Sequence edits in a minibinder against a Pectinatus ferritin-like domain-containing protein

The target was a ferritin-like domain-containing protein from Pectinatus.

Target sequence: MSEIFQVSDLLNSMVRLEKTGYDFYTKMAAESADTKISSFFNFLANEEKKHEKIYINLSNEYKNGLSIDETLDDDYKSYLNVLIKQNFAFDNLKRPTLKEALKFSISLEKDTLLYVNEIQIIFKNEKADVFSRIKQEEESHLKMLSEYSQKNL

Starting binder sequence: MTRREKLLKLLREQKEKAPEEQKKVFDEFIKLAEENKSKAAIKMIIRIVIRALIFLPDGGDEFKEELRNL

Here is the predicted structure of the unmutated complex.
């Protein structure tokens, strides 16, 4: 691990993750004939757009901000490198089933929580209220997705 | 074999079978696994690959199962 990571790199990854979620949920809502399913995905899409805007603003605020400490363990730096370099964009070559869409959604929300946890470590107490609120909202989304999947799959 | 070596073998084999338009996606996964050796990094890459397979039309159910067993 030779690269010095900026906190903005991780924030920009969050922007991409939230945009991926927004695009996916919007598509699932549009493709769903069931009003309840469509409304559920529209709600999630709106939440992802809200979070995307927050991360864009934070990324701009910290574009010349904190460097990730070079003395960090190499294994942890390798993990951060995967988070920062992950390509979230998927060209949808097939239409997912509802089961597949819910699995993708759960995986995406879990990743969002992983990123927020790493951001909080780097930011320490800075912006703690913002990240804590986002984390609570993402945990709520994960719970909603899990309950929906359990009841309907 | 390490989990990383098993993952790289599976990705390379699947790339050979994959349609041309999908090969770049597998190249991205292979590059991530080649550049990042830690256990946590490999676990995250496996999660990313499994998630991406939801959208790949050739199915890959056997490939998914092998990944999950890593």
């Amino acid at each position: 691990m030779s690269e010095i990571f900026q906190v903005s790199d991780l924030l920009n990854s969050m922007v991409r993750l939230e945009k991926t979620g927004y695009d996916f949920y919007t598509k699932m809502a549009a493709e769903s004939a069931d009003t309840k399913i469509s409304s559920f995905f529209n709600f999630l899409a709106n939440e992802e757009k809200k979070h995307e805007k927050i991360y864009i603003n934070l990324s701009n605020e910290y574009k010349n901000g904190l460097s990730i400490d070079e003395t960090l363990d190499d294994d942890y730096k390798s993990y951060l490198n995967v988070l920062i370099k992950q390509n979230f964009a998927f060209d949808n070559l097939k239409r997912p089933t509802l089961k597949e869409a819910l699995k993708f959604s759960i995986s995406l929300e879990k990743d969002t929580l992983l990123y927020v946890n790493e951001i909080q470590i780097i930011f320490k107490n800075e912006k703690a209220d913002v990240f804590s609120r986002i984390k609570q909202e993402e945990e709520s989304h994960l719970k909603m997705l899990s309950e929906y999947s359990q009841k309907n799959l | 074999m390490t989990r990383r070596e098993k993952l790289l073998k599976l990705l390379r084999e699947q790339k050979e079978k994959a349609p041309e338009e999908q090969k770049k996606v597998f190249d991205e996964f292979i590059k991530l696994a080649e550049e990042n050796k830690s256990k946590a990094a490999i676990k995250m890459i496996i999660r990313i690959v499994i998630r991406a397979l939801i959208f790949l039309p050739d199915g890959g159910d056997e490939f998914k199962e092998e990944l999950r067993n890593l």

All structures and binding effects reported here were computed, and none were measured.

1. The binder with I45V/R51F was a far weaker predicted hit than the starting design and had no reliable bound structure. In the binder's third helix, I45 had rested on target V82, while R51 had hydrogen-bonded to target Q86 and S107, lain against F104 and formed a salt bridge with D111. Phenylalanine cannot supply those polar interactions, though the shorter valine may also have contributed.

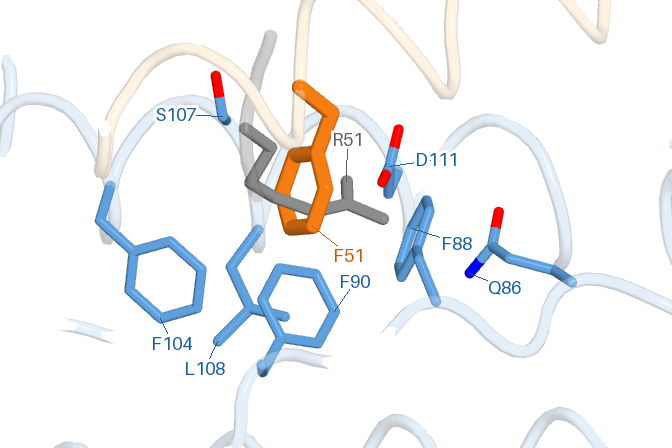
R51F near target Q86, F104, S107 and D111, with the old side chain gray, the new one orange and target residues blue. The close-ups each come from a single predicted structure, whose polar contacts are dashed; the text counts only contacts that most of the models share.

2. Q14R left predicted affinity about unchanged, and the starting design remained the current lead. Neither side chain at this first-helix position made lasting contact with the target. A backbone hydrogen bond from binder K37 to target S78 disappeared at no evident cost.

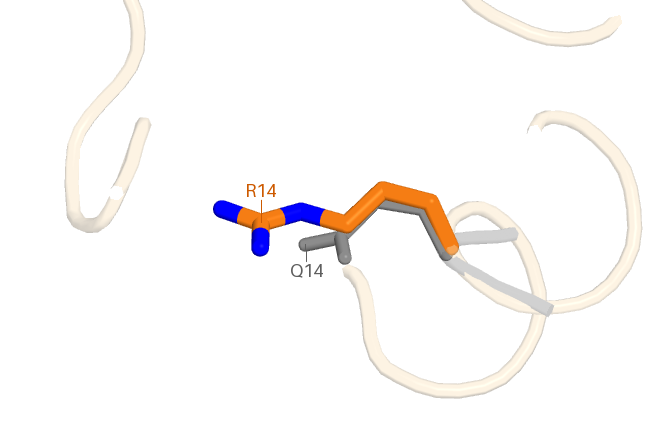
Q14R, with no target residue close enough to be drawn.

3. The predicted effect of A41I/M44D on binding was severely detrimental, leaving no credible complex. In the third helix, A41 had sat against target S78, and M44 had covered a hydrophobic patch of target Y79, V82, L83 and L114. Burying a charge on that patch, crowding S78 with isoleucine, or both could account for the loss.

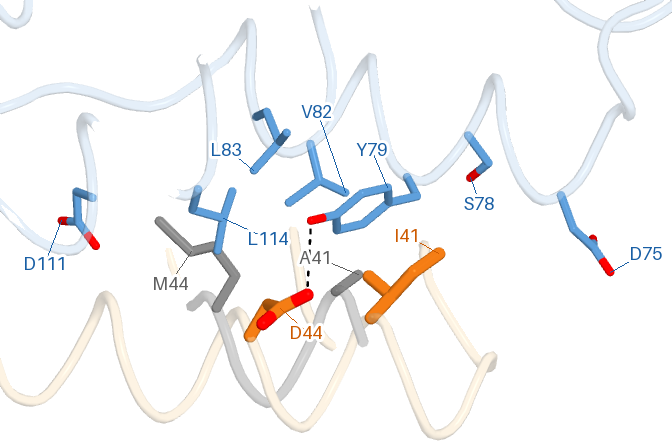
A41I/M44D near target S78, Y79, V82, L83 and L114.

4. The R51A mutant was a much weaker predicted hit than the current lead and could not be placed reliably on the target. Alanine cannot reach target Q86, S107 or D111. This single edit suggested that arginine's long chain and charged, hydrogen-bonding tip anchored the interface.

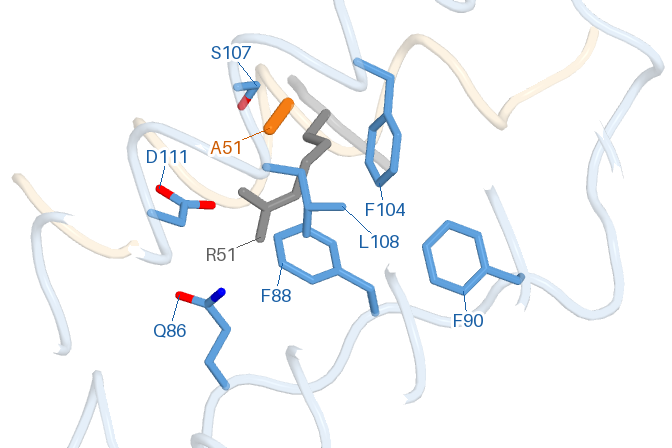
R51A near target Q86, F104, S107 and D111.

5. F55Y lowered predicted affinity and was dropped. At the end of the third helix, F55 had nestled among target F24, N92, P96 and F104. Tyrosine kept F24 and F104, exchanged the others for F90 and made a backbone hydrogen bond with target K94. Its hydroxyl probably suited this largely nonpolar pocket poorly.

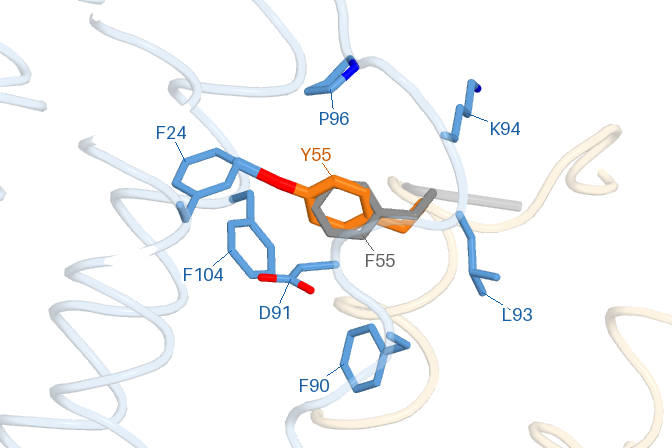
F55Y near target F24, F90, K94, P96 and F104.

6. The modelled effect of A52E was roughly neutral, and it was not kept. Glutamate leaned on target F90 as alanine had, although binder R51 lost its hydrogen bond to target S107 and binder K37 its bond to S78. This third-helix site may be open enough for the carboxylate to stay solvated.

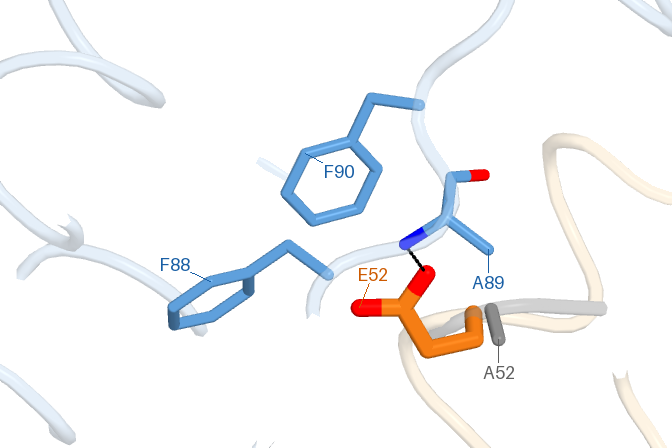
A52E near target F88, A89 and F90.

7. The binder with A41S/F55V was predicted to bind far more weakly than the current lead, with no dependable binding mode. Serine added polarity against target S78, while valine was probably too short to fill the pocket between target F24 and F104. The two effects could not be separated.

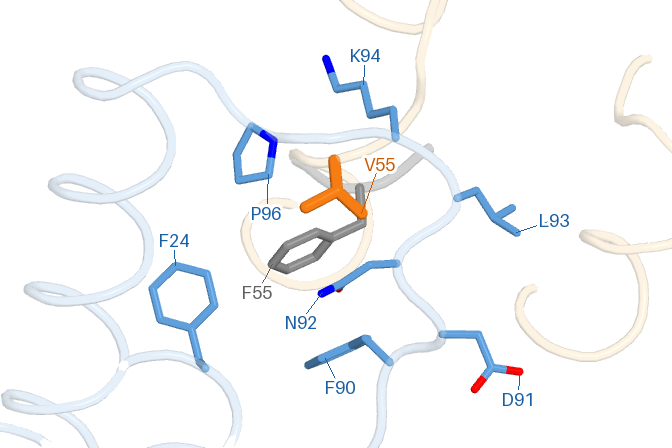
F55V laid onto the earlier design's pose, near target F24, F90, N92 and P96.

8. S38G/I48M raised predicted affinity, and this mutant became the current lead. In the loop before the third helix, S38 had hydrogen-bonded to the backbone of target D75, whereas glycine only grazed D75 and S78. Methionine lay on target Q86 as I48 had, and the K37 backbone bond was lost. The contacts did not explain the gain, and neither edit could be credited alone.

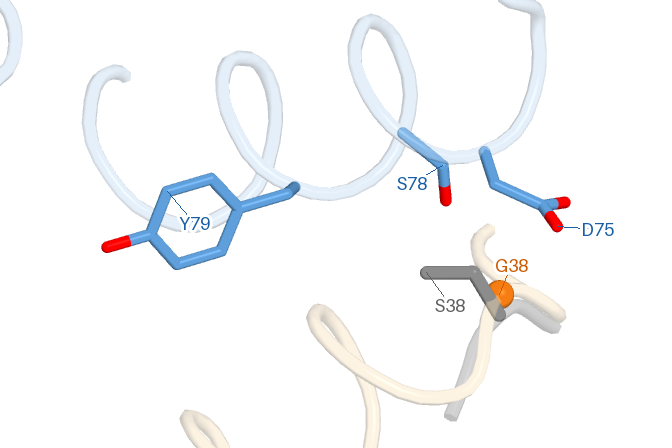
S38G near target D75, S78 and Y79.

9. The computed effect of M44A was detrimental. Alanine retained target Y79 but no longer reached V82, L83 or L114. Binder M48 picked up V82, which apparently did not compensate for leaving much of the hydrophobic patch uncovered.

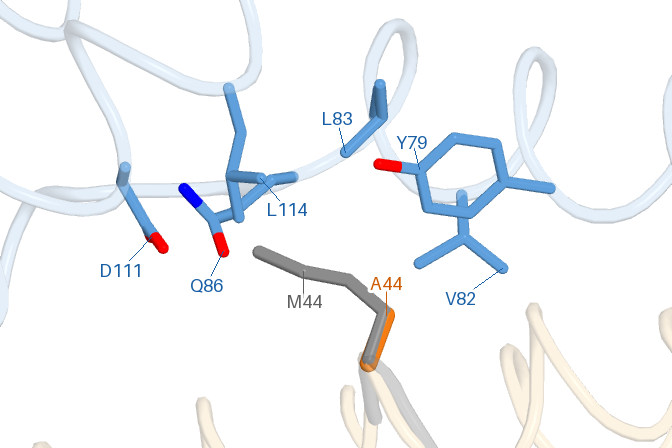
M44A near target Y79, V82, L83 and L114.

10. The N36D/R51Q mutant was a far weaker predicted hit than the current lead and yielded no trustworthy complex. Loop residue N36 had hydrogen-bonded to target N81 and touched V82, and aspartate brought a charge to that site. Glutamine is shorter than arginine and cannot form the salt bridge with target D111. That loss was a plausible cause given R51A, but N36D was not tested alone.

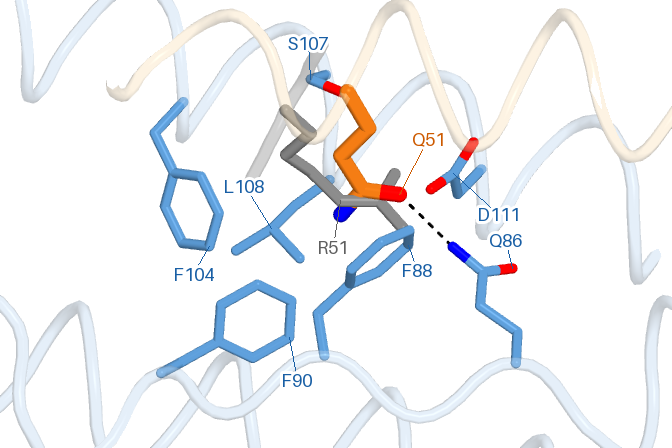
R51Q near target Q86, F104, S107 and D111.

11. F55D sharply lowered predicted affinity, and no convincing bound structure remained. In the current lead, F55 lay against target F24, F90 and F104, with a backbone hydrogen bond to K94. A short, charged side chain would leave this aromatic pocket unfilled and be costly to remove from water.

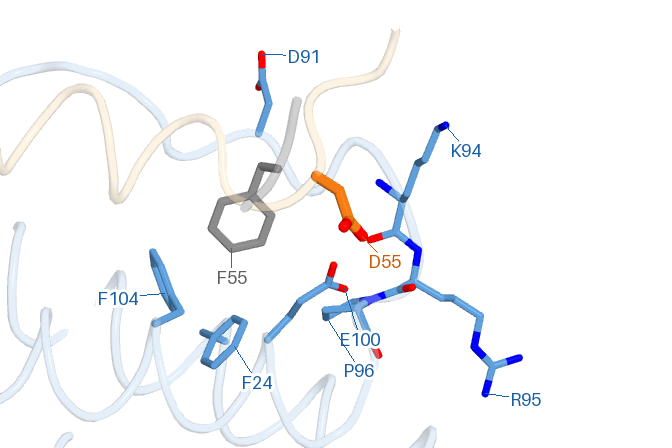
F55D near target F24, K94, P96 and F104.

12. The predicted effect of A41N was strongly detrimental, with the binder's placement left uncertain. Alanine had fitted directly against target S78, and the larger, polar asparagine probably could not be accommodated between the helices. The earlier mutants carrying isoleucine or serine here were consistent with a tight site, though each had a second edit.

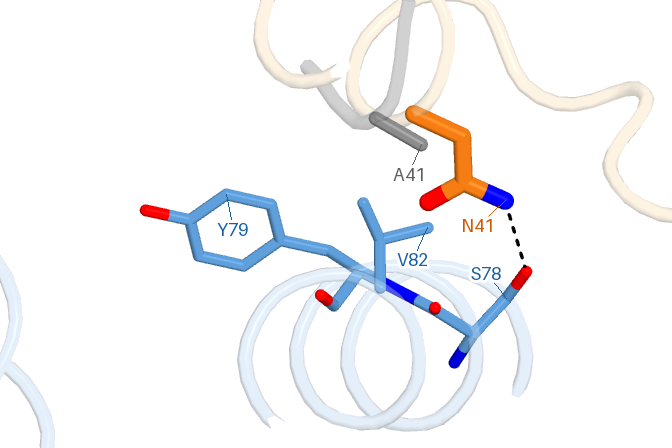
A41N near target S78, Y79 and V82.

13. The binder with M44L was a predicted hit comparable to the current lead, which was retained. Leucine covered target Y79, V82 and L83, giving up only L114. Set beside M44A, this suggested that the patch needed hydrophobic bulk more than methionine in particular.

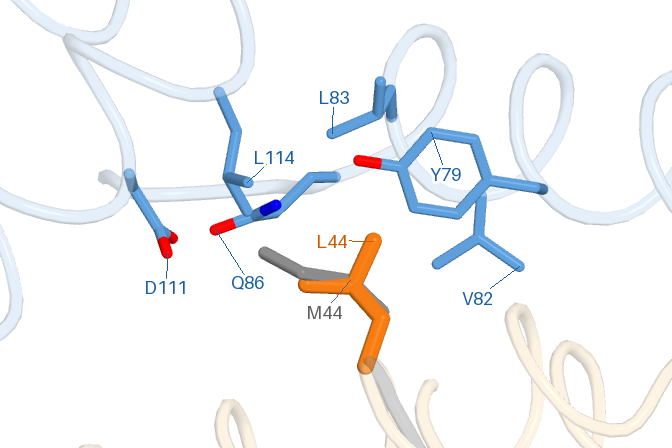
M44L near target Y79, V82, L83 and L114.

14. N36Q/A52W reduced predicted affinity. Glutamine stayed on target V82 but moved its hydrogen bond from N81 to S78. Alanine had only brushed target F90, and tryptophan only brushed L93, so its large ring found little to rest on. Either edit could have caused the decline.

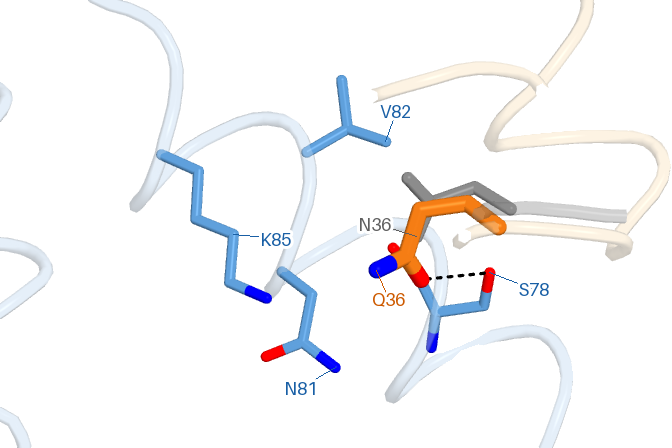
N36Q near target S78, N81, V82 and K85.

15. The modelled effect of F29E/L56H was highly unfavorable, and no reliable complex emerged. F29, in the second helix, had no persistent target contact, while loop residue L56 had lain on target L93. Glutamate may have disturbed the binder's own packing, or histidine may have weakened the nonpolar contact with L93.

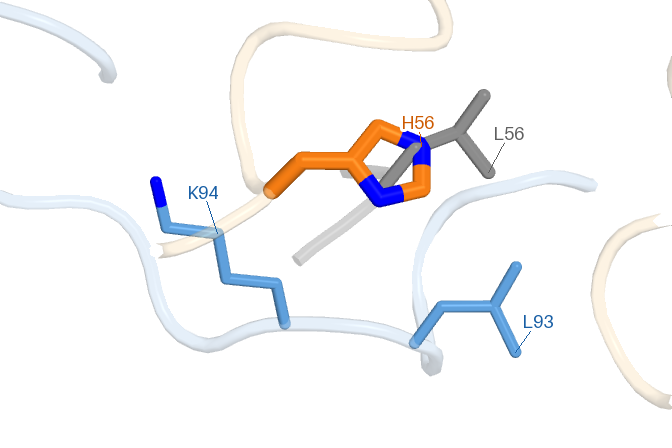
L56H laid onto the earlier design's pose, near target L93 and K94.

16. The F55M mutant was a stronger predicted hit and replaced the current lead. Methionine kept target F24, F104 and the backbone bond to K94, and traded F90 for L93 and P96. Elsewhere, binder M48 gained target V82, binder P57 settled against K94, and binder R51 hydrogen-bonded to the S107 backbone. A flexible, nonpolar chain may have fitted the pocket better than a rigid ring.

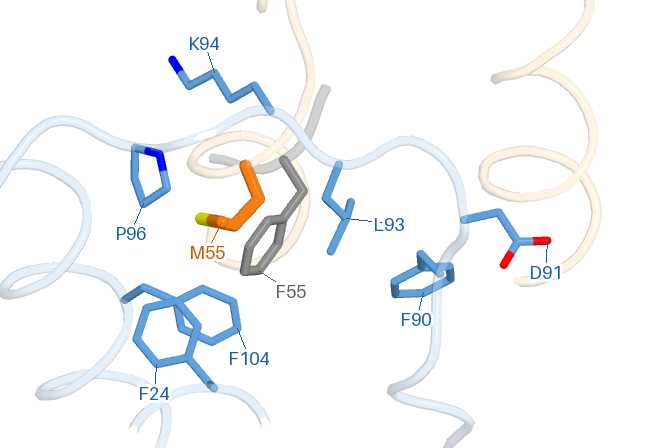
F55M near target F24, L93, K94, P96 and F104.

17. E35K lowered predicted affinity and was discarded. At the end of the second helix, E35 had formed a salt bridge with target K85, whereas lysine made no lasting contact. Replacing an attraction with a like charge probably outweighed a new contact between binder A52 and target F90.

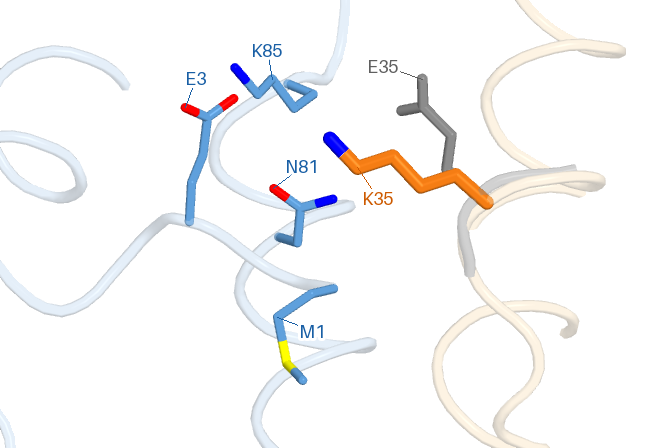
E35K near target M1, E3, N81 and K85.

18. The predicted effect of M48I/I50M was favorable, and both edits were kept. The restored isoleucine at 48 held target Q86 but not V82, and neither residue at position 50 of the third helix steadily touched the target. The E35 salt bridge and the R51 bond to the S107 backbone were lost, so the contacts did not explain the improvement.

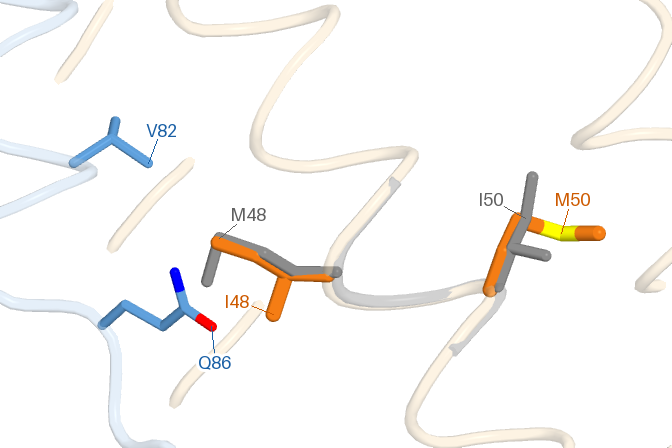
M48I/I50M near target V82 and Q86.

The best design overall carried S38G/I50M/F55M relative to the start. It was predicted to bind far better than the starting binder, with a confidently modelled interface.

Final binder sequence: MTRREKLLKLLREQKEKAPEEQKKVFDEFIKLAEENKGKAAIKMIIRIVMRALIMLPDGGDEFKEELRNL

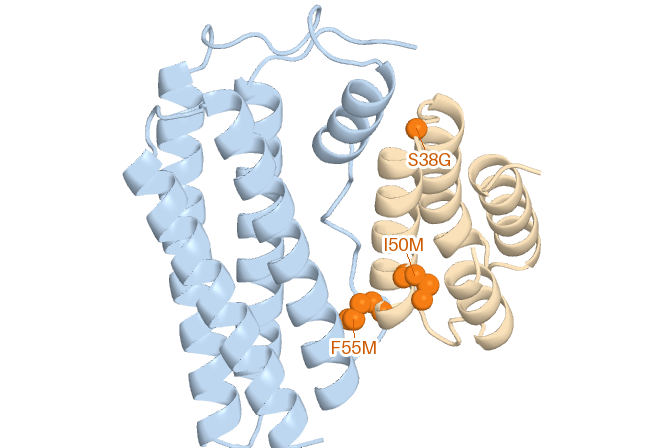
The final complex, with the target pale blue, the binder pale orange and side chains that differ from the start shown as orange spheres.

The predictions favored an interface carried by binder positions 41, 44, 51 and 55. Position 41 called for a small alanine against target S78, and position 44 for methionine or leucine over target Y79, V82 and L83. Position 51 called for arginine, bridging to target D111 and hydrogen-bonding to Q86 and S107. At 55, methionine did best among target F24, P96 and F104, ahead of phenylalanine, which in turn surpassed tyrosine.

In the final model, these were supported by binder R47 pairing with target D111, N36 bonding to target N81, and I45 and I48 lying on target V82 and Q86. Binder V25 and F29 also met target F90. Glycine at 38 and methionine at 50 each arrived with a second edit, so their individual value remained uncertain.

The predictions argued against shortening R51 to alanine, shrinking the hydrophobic side chain at 44, putting asparagine at 41, adding a hydroxyl or negative charge at 55, and placing lysine at 35 near target K85.